# Side-chain requirements at a nanobody interface with a YwqK family antitoxin

The target is a Porphyromonas antitoxin of the YwqK toxin-antitoxin family, possibly a single domain of it: MCLISFGEDRPSPTGVYESRYPDGTLRERCAYKDYKWEGLFERWHPNGQLSERCFYRGGLLDGLSEWWLDNGQISIRRTYKRGKLDGLYEEWYDNGQLKFRVECRCGRPHGLFQEWYDTGELKSSVMCNNGEIEKQWRQ

The starting binder is a nanobody of 113 residues: DVQLVESGGGLVQPGGSLRLSCAASESTFGLHAMAWYRQGPGEQRELVAVILSDGSTMYADSVKGRFTISRDNAKNMVYLLMSNLRPEDTAVYYCNRVSSGPWGQGTQVTVSS

Predicted complex (target, then binder):
């Protein structure tokens, strides 16, 4: 999460702001409009690989939020609308295989919920209705 | 990689309640979806409840309305509040990240008729 110091350089609350590791490599970059996060927020691992990328509108998550391991592999991806999960929520194994995927609507799991083994083989595929997994749970 | 310690199981009468706890050691706990699973005698391990990083929940049909999953990201804890317990809820309960192994020892819940 990108922080702006209020006690030192207090720039306009509209613009792009950065922070860096002690060695000068980029750590965080965030965009503001009218004192609220607006647009792209990014964070990097110390080794220079992207670790986090989120989109904001009016201070709320809106669009994709993604997290990566320091080897560049995707770890987590979530879809937001106006600060609530809306779209896909996905996590991956460290080996790059998809671990699970669940559809969300208005901040709740709703739709297809799928799980995989770390081999890439499908483990289960069920429907979820506003947080209730269907009775015929399969493996 | 991640150490998870389940507790709070025990012997309870039908209709009773128990609160299971799961302590995690990983500092990135709050980023991951967490789940409770259970395995009854001679049965396959089955998913009971899921809680996503934002607190959204999913429940197996067999426990809907009776069980509540919750999390405390500041303490790296996941909980399962079980109420109106039935003999068929008898199982070893496990906490883990969704779809992950390896599994810990779990905590035994026994509902005696």
């Amino acid at each position: 999460m990108c922080l702006i110091s209020f006690g030192e350089d207090r720039p306009s609350p509209t613009g792009v702001y950065e922070s860096r590791y002690p060695d000068g490599t980029l750590r965080e970059r965030c965009a503001y409009k009218d004192y609220k996060w607006e647009g792209l927020f990014e964070r990097w691992h110390p080794n220079g690989q992207l670790s986090e990328r989120c989109f904001y509108r009016g201070g709320l998550l809106d669009g994709l939020s993604e997290w990566w391991l320091d080897n560049g592999q995707i770890s987590i991806r979530r879809t937001y609308k106006r600060g609530k999960l809306d779209g896909l929520y996905e996590e991956w194994y460290d080996n790059g295989q998809l671990k699970f995927r669940v559809e969300c609507r208005c901040g709740r799991p709703h739709g297809l919920f799928q799980e995989w083994y770390d081999t890439g083989e499908l483990k289960s595929s069920v429907m979820c209705n506003n947080g209730e997994i269907e009775k015929q749970w399969r493996q | 990689d991640v150490q998870l310690v389940e507790s709070g199981g025990g012997l309870v009468q039908p209709g009773g309640s128990l609160r299971l706890s799961c302590a995690a050691s990983e500092s990135t706990f709050g980023l991951h979806a967490m789940a409770w699973y259970r395995q009854g005698p001679g049965e396959q391990r089955e998913l009971v409840a899921v809680i996503l990083s934002d607190g959204s929940t999913m429940y197996a049909d067999s426990v809907k309305g009776r069980f509540t999953i919750s999390r405390d990201n500041a303490k790296n804890m996941v909980y399962l509040l079980m109420s109106n317990l039935r003999p068929e809820d008898t199982a070893v309960y496990y906490c883990n990240r969704v779809s992950s192994g390896p599994w810990g020892q779990g905590t035994q819940v026994t509902v005696s008729s």

The site lies mainly on the target's strands, where aromatic residues (W67, Y89, F100, F113) mix with charged ones (R78, E91, K99, E115), and extends to the region around G131 to I133. Both chains are numbered sequentially, without an antibody numbering scheme. All structures and binding outcomes here come from computational prediction, not from measurement.

Each variant carries one edit to the binder and is compared with the reference, the best design up to that point. Initially this is the starting nanobody.

## The CDR2 region

The first variant, D54L, replaces a CDR2 aspartate that rests against target L85. Predicted affinity falls sharply, and the model cannot place the binder reliably. Although leucine looks a natural partner for L85, the aspartate may matter for its polarity or for shaping the loop.

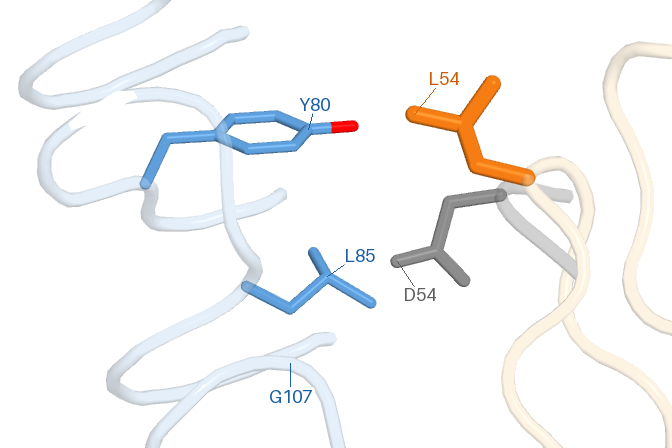
D54L beside target Y80, L85 and G107, with the old side chain in gray, the new one in orange and target residues in blue. The close-ups each come from a single predicted structure, whose polar contacts are dashed; a bond that most other predictions lack is treated as absent in the text.

T57I changes a CDR2 threonine that only grazes target P109 and G131. The variant underperforms badly in silico. Isoleucine remains just as peripheral, but contacts shift elsewhere. Binder Y37, V50 and L52 gain contacts with target E115, F113 and F100, respectively, while binder H32, D54 and S56 lose theirs with target E91, L85 and G107. The edit may act indirectly, by altering how the binder sits.

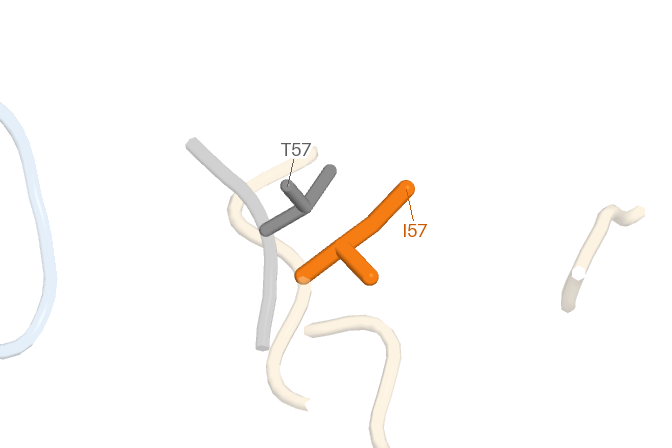
T57I, with no target residue near enough to be drawn.

## Contacts across the three loops

In CDR3, S99E replaces a serine that lies against target K99 and hydrogen-bonds to target E115 and, through its backbone, Y93. The edit is predicted to be severely damaging, leaving no dependable binding geometry. Glutamate could in principle pair with K99, but it probably fits poorly where a small hydroxyl group serves E115.

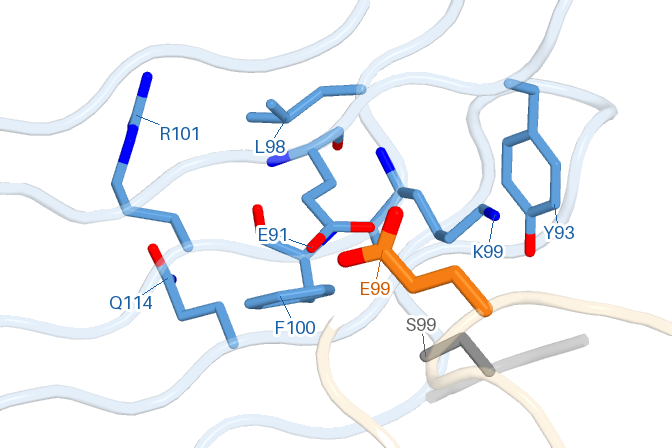
S99E overlaid on the reference pose, near target E91, Y93, K99 and F100.

A33R lengthens a CDR1 residue that touches target F100 and makes a backbone hydrogen bond to target E91. It is expected to hurt greatly, and the docking becomes uncertain. With the backbone so close to the target, there is probably little room for arginine.

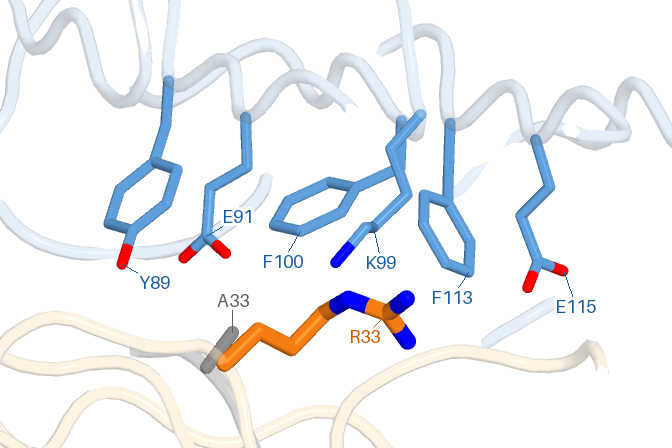
A33R overlaid on the reference pose, among target Y89, E91, F100 and E115.

S53Q alters the CDR2 serine that hydrogen-bonds to target R78 and Y89. Predicted affinity drops steeply, with no well-defined complex. Glutamine can also form hydrogen bonds, but its greater reach may put the polar group beyond these partners.

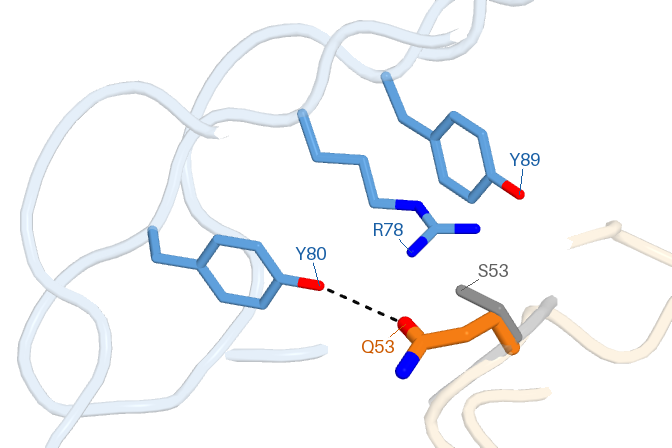
S53Q with target R78, Y80 and Y89.

D54W puts a large aromatic ring in place of the aspartate next to target L85. This variant does far worse than the reference in silico and lacks a trustworthy pose. Two hydrophobic replacements of different size give the same result, which suggests that the aspartate offers more than contact with L85.

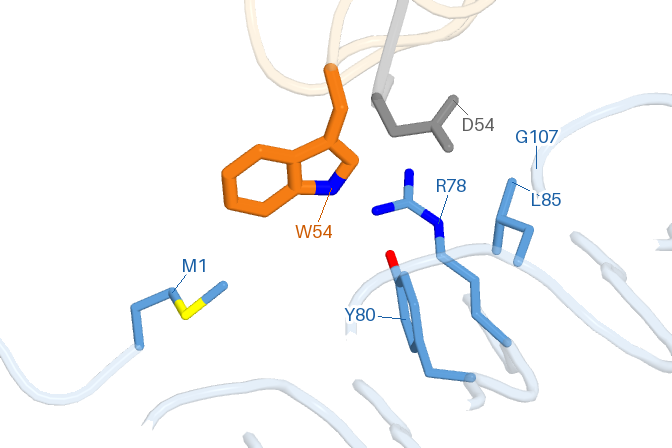
D54W near target R78, Y80, L85 and G107.

H32N exchanges the CDR1 histidine that leans on target I76 and hydrogen-bonds to target E91. The prediction is strongly unfavorable, and the binder's position is left unresolved. Asparagine keeps hydrogen-bonding groups but has no ring, so lost packing against I76 is a plausible cause.

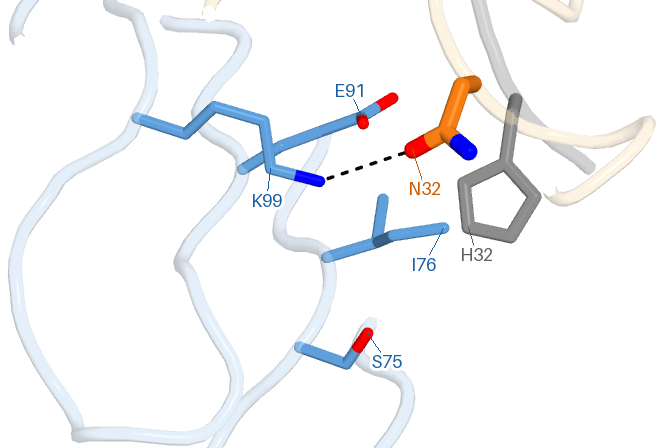
H32N with target S75, I76, E91 and K99.

## CDR2 and the edge of the site

Y59W enlarges a CDR2 residue whose backbone hydrogen-bonds to the backbones of target G131 and I133. Predicted affinity rises, and the variant becomes the reference. Tryptophan preserves the backbone pairing and also lies against target G131 and E132. The added surface probably outweighs the loss of a hydrogen bond between binder S56 and the backbone of target G107.

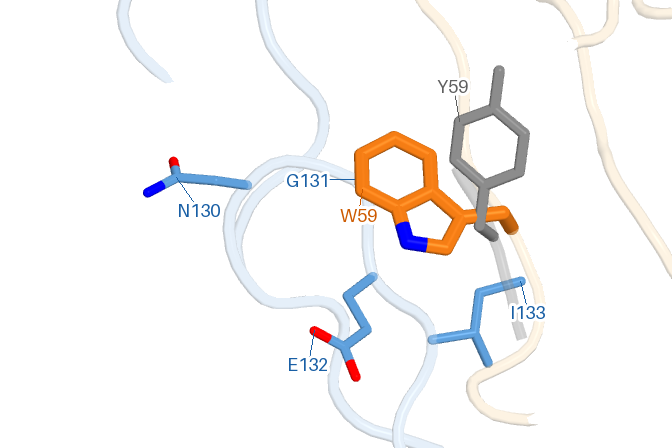
Y59W alongside target N130, G131, E132 and I133.

L52Q, made with W59 in place, changes a CDR2 leucine that now nestles against target Y89 and F100. It is predicted to be highly damaging, and no credible arrangement emerges. A polar amide is probably a poor substitute for leucine against these rings.

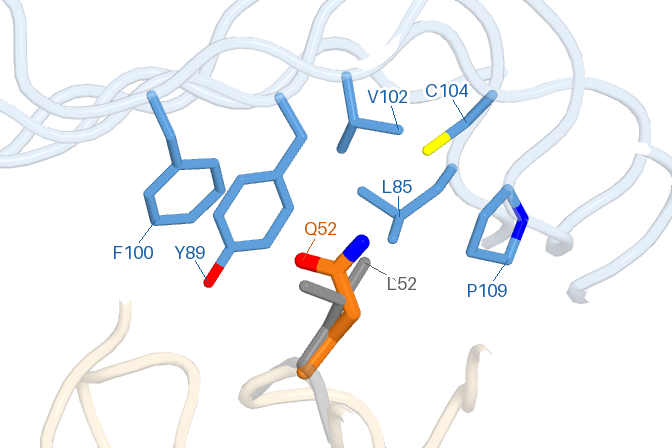
L52Q overlaid on the reference pose, facing target Y89, F100 and V102.

L52K offers the same target rings a lysine in place of the leucine. Again the variant greatly underperforms in silico, with its placement in doubt. Lysine can interact with aromatic faces, but burying its charge in this hydrophobic patch is likely to be costly.

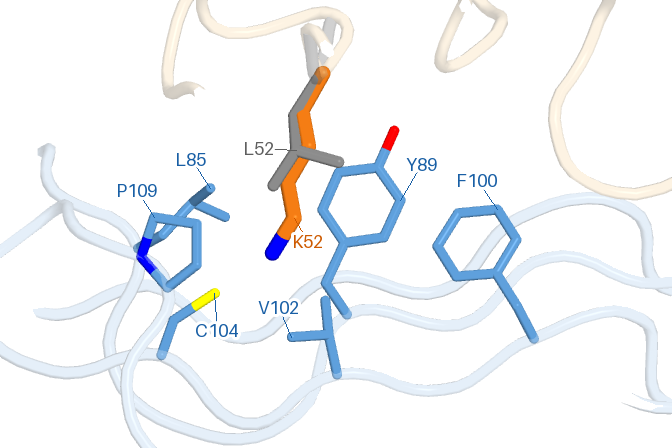
L52K overlaid on the reference pose, near target L85, Y89, F100 and V102.

L52Y instead sets an aromatic side chain at the contact with target Y89 and F100. Predicted affinity falls just as heavily, and the pose is again unreliable. Taken together, the three edits suggest that the patch suits leucine's compact shape as well as its hydrophobicity.

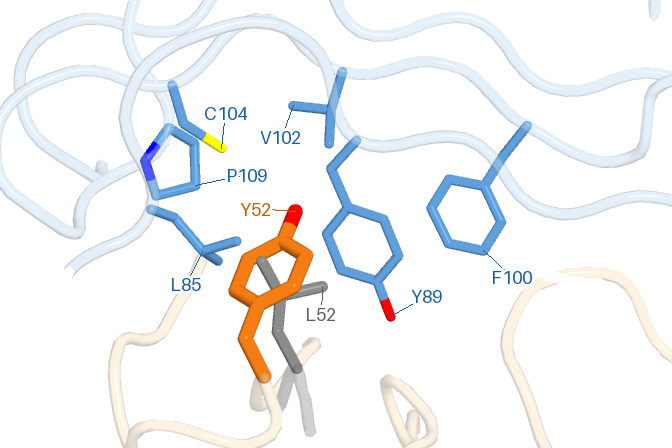
L52Y among target Y89, F100, V102 and P109.

## CDR3 and CDR1

S100G removes the CDR3 side chain at a position that hydrogen-bonds to target K99. The edit is expected to hurt. Glycine keeps no consistent contact with the target, although binder V98 gains one with target F113. The missing hydrogen bond and a more flexible loop could both contribute.

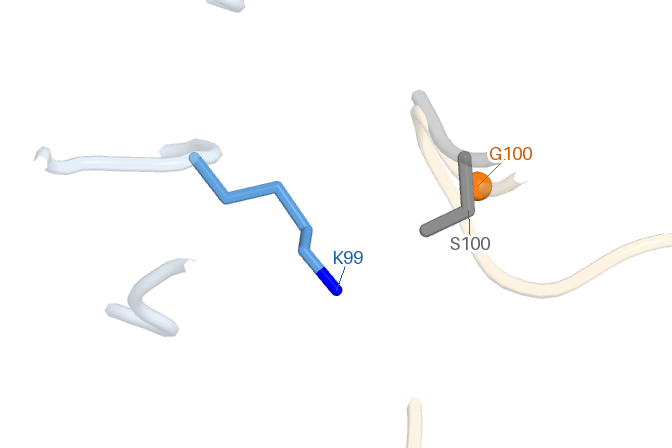
S100G beside target K99.

L31R replaces a CDR1 leucine that sits against target W67 and makes a backbone hydrogen bond to target R78. This edit is predicted to be advantageous and joins W59 in the reference. Arginine retains both contacts and adds a salt bridge to target E52, despite approaching the like charge of target R43. Its long chain appears able to cover the tryptophan while carrying a charge out to the glutamate.

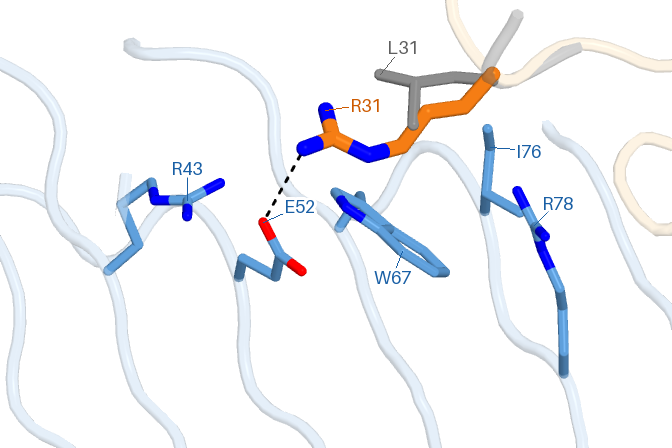
L31R with target R43, E52, W67 and R78.

H32Y, next door, replaces the histidine that contacts target I76 and hydrogen-bonds to target E91. The variant outperforms the reference in silico, so Y32 is carried forward. Tyrosine gives up the bond to E91, but lies against both I76 and E91 and hydrogen-bonds to target S75. Set beside H32N, this suggests that a ring matters more here than the original hydrogen bond.

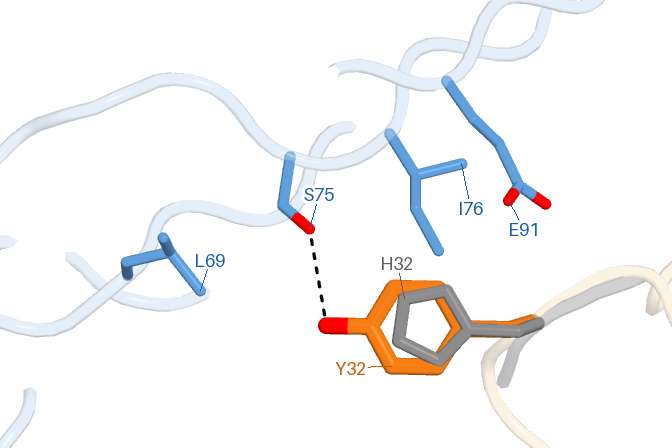
H32Y with target L69, S75, I76 and E91.

S99K brings a positive charge to the CDR3 serine that contacts target Y93, K99 and E115. Predicted affinity falls a long way, and the model settles on no convincing complex. Since glutamate fares similarly, side-chain length is a likelier explanation than the sign of the charge.

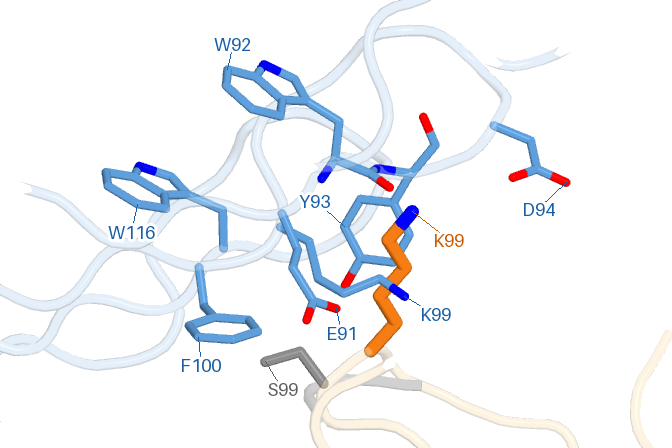
S99K overlaid on the reference pose, near target E91, Y93, K99 and W116.

S99T adds only a methyl group to the serine that hydrogen-bonds to target Y93 and E115. It too is predicted to be damaging, though less so than the charged edits. Threonine loses both bonds and merely brushes target Y93, K99 and K123, while binder R97 gains a salt bridge to target E91. Even a small branch seems to disturb this close fit.

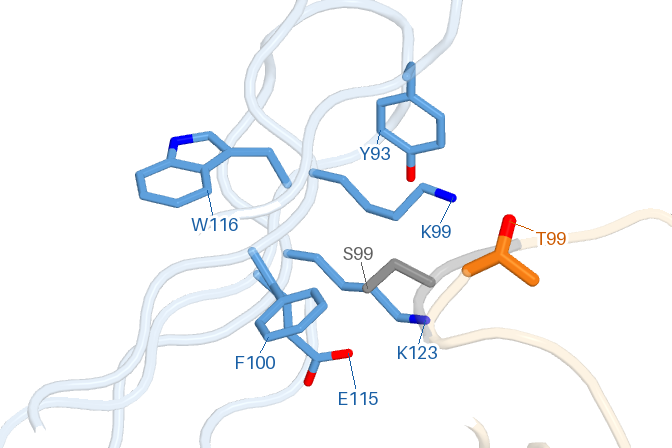
S99T with target Y93, K99, E115 and K123.

## The assembled interface

The best design combines Y59W, L31R and H32Y: DVQLVESGGGLVQPGGSLRLSCAASESTFGRYAMAWYRQGPGEQRELVAVILSDGSTMWADSVKGRFTISRDNAKNMVYLLMSNLRPEDTAVYYCNRVSSGPWGQGTQVTVSS

It far outperforms the starting nanobody in silico, and its interface is modelled with confidence. In this model, binder R31 lies against target W67 and I76 without the earlier salt bridge to E52, so that pairing is an uncertain explanation for its benefit.

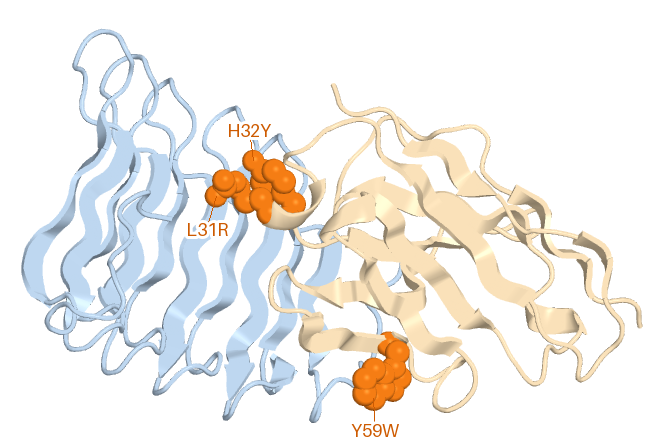
The final complex, with the target in pale blue, the binder in pale orange and side chains that differ from the start as orange spheres.

The predictions favor small or compact side chains at the closely fitted binder positions: A33 against target F100, L52 against target Y89 and F100, and serines at 53, 99 and 100 for hydrogen bonds to target R78, Y89, E115 and K99. Binder M58 spans the hydrophobic surface around target V102, F113 and I133, and binder K64 pairs with target E132, though neither position is tested by an edit.

Larger side chains are favored where they add contact while the backbone stays engaged or the ring packing is kept: arginine at 31 over target W67, tyrosine at 32 over target I76 and E91, and tryptophan at 59 along target G131 and E132. The predictions argue against enlarging binder positions 33, 53 or 99, putting polar, charged or bulky residues at 52, and making 54 or 57 more hydrophobic. They also disfavor removing the ring at 32 or the hydroxyl at 100.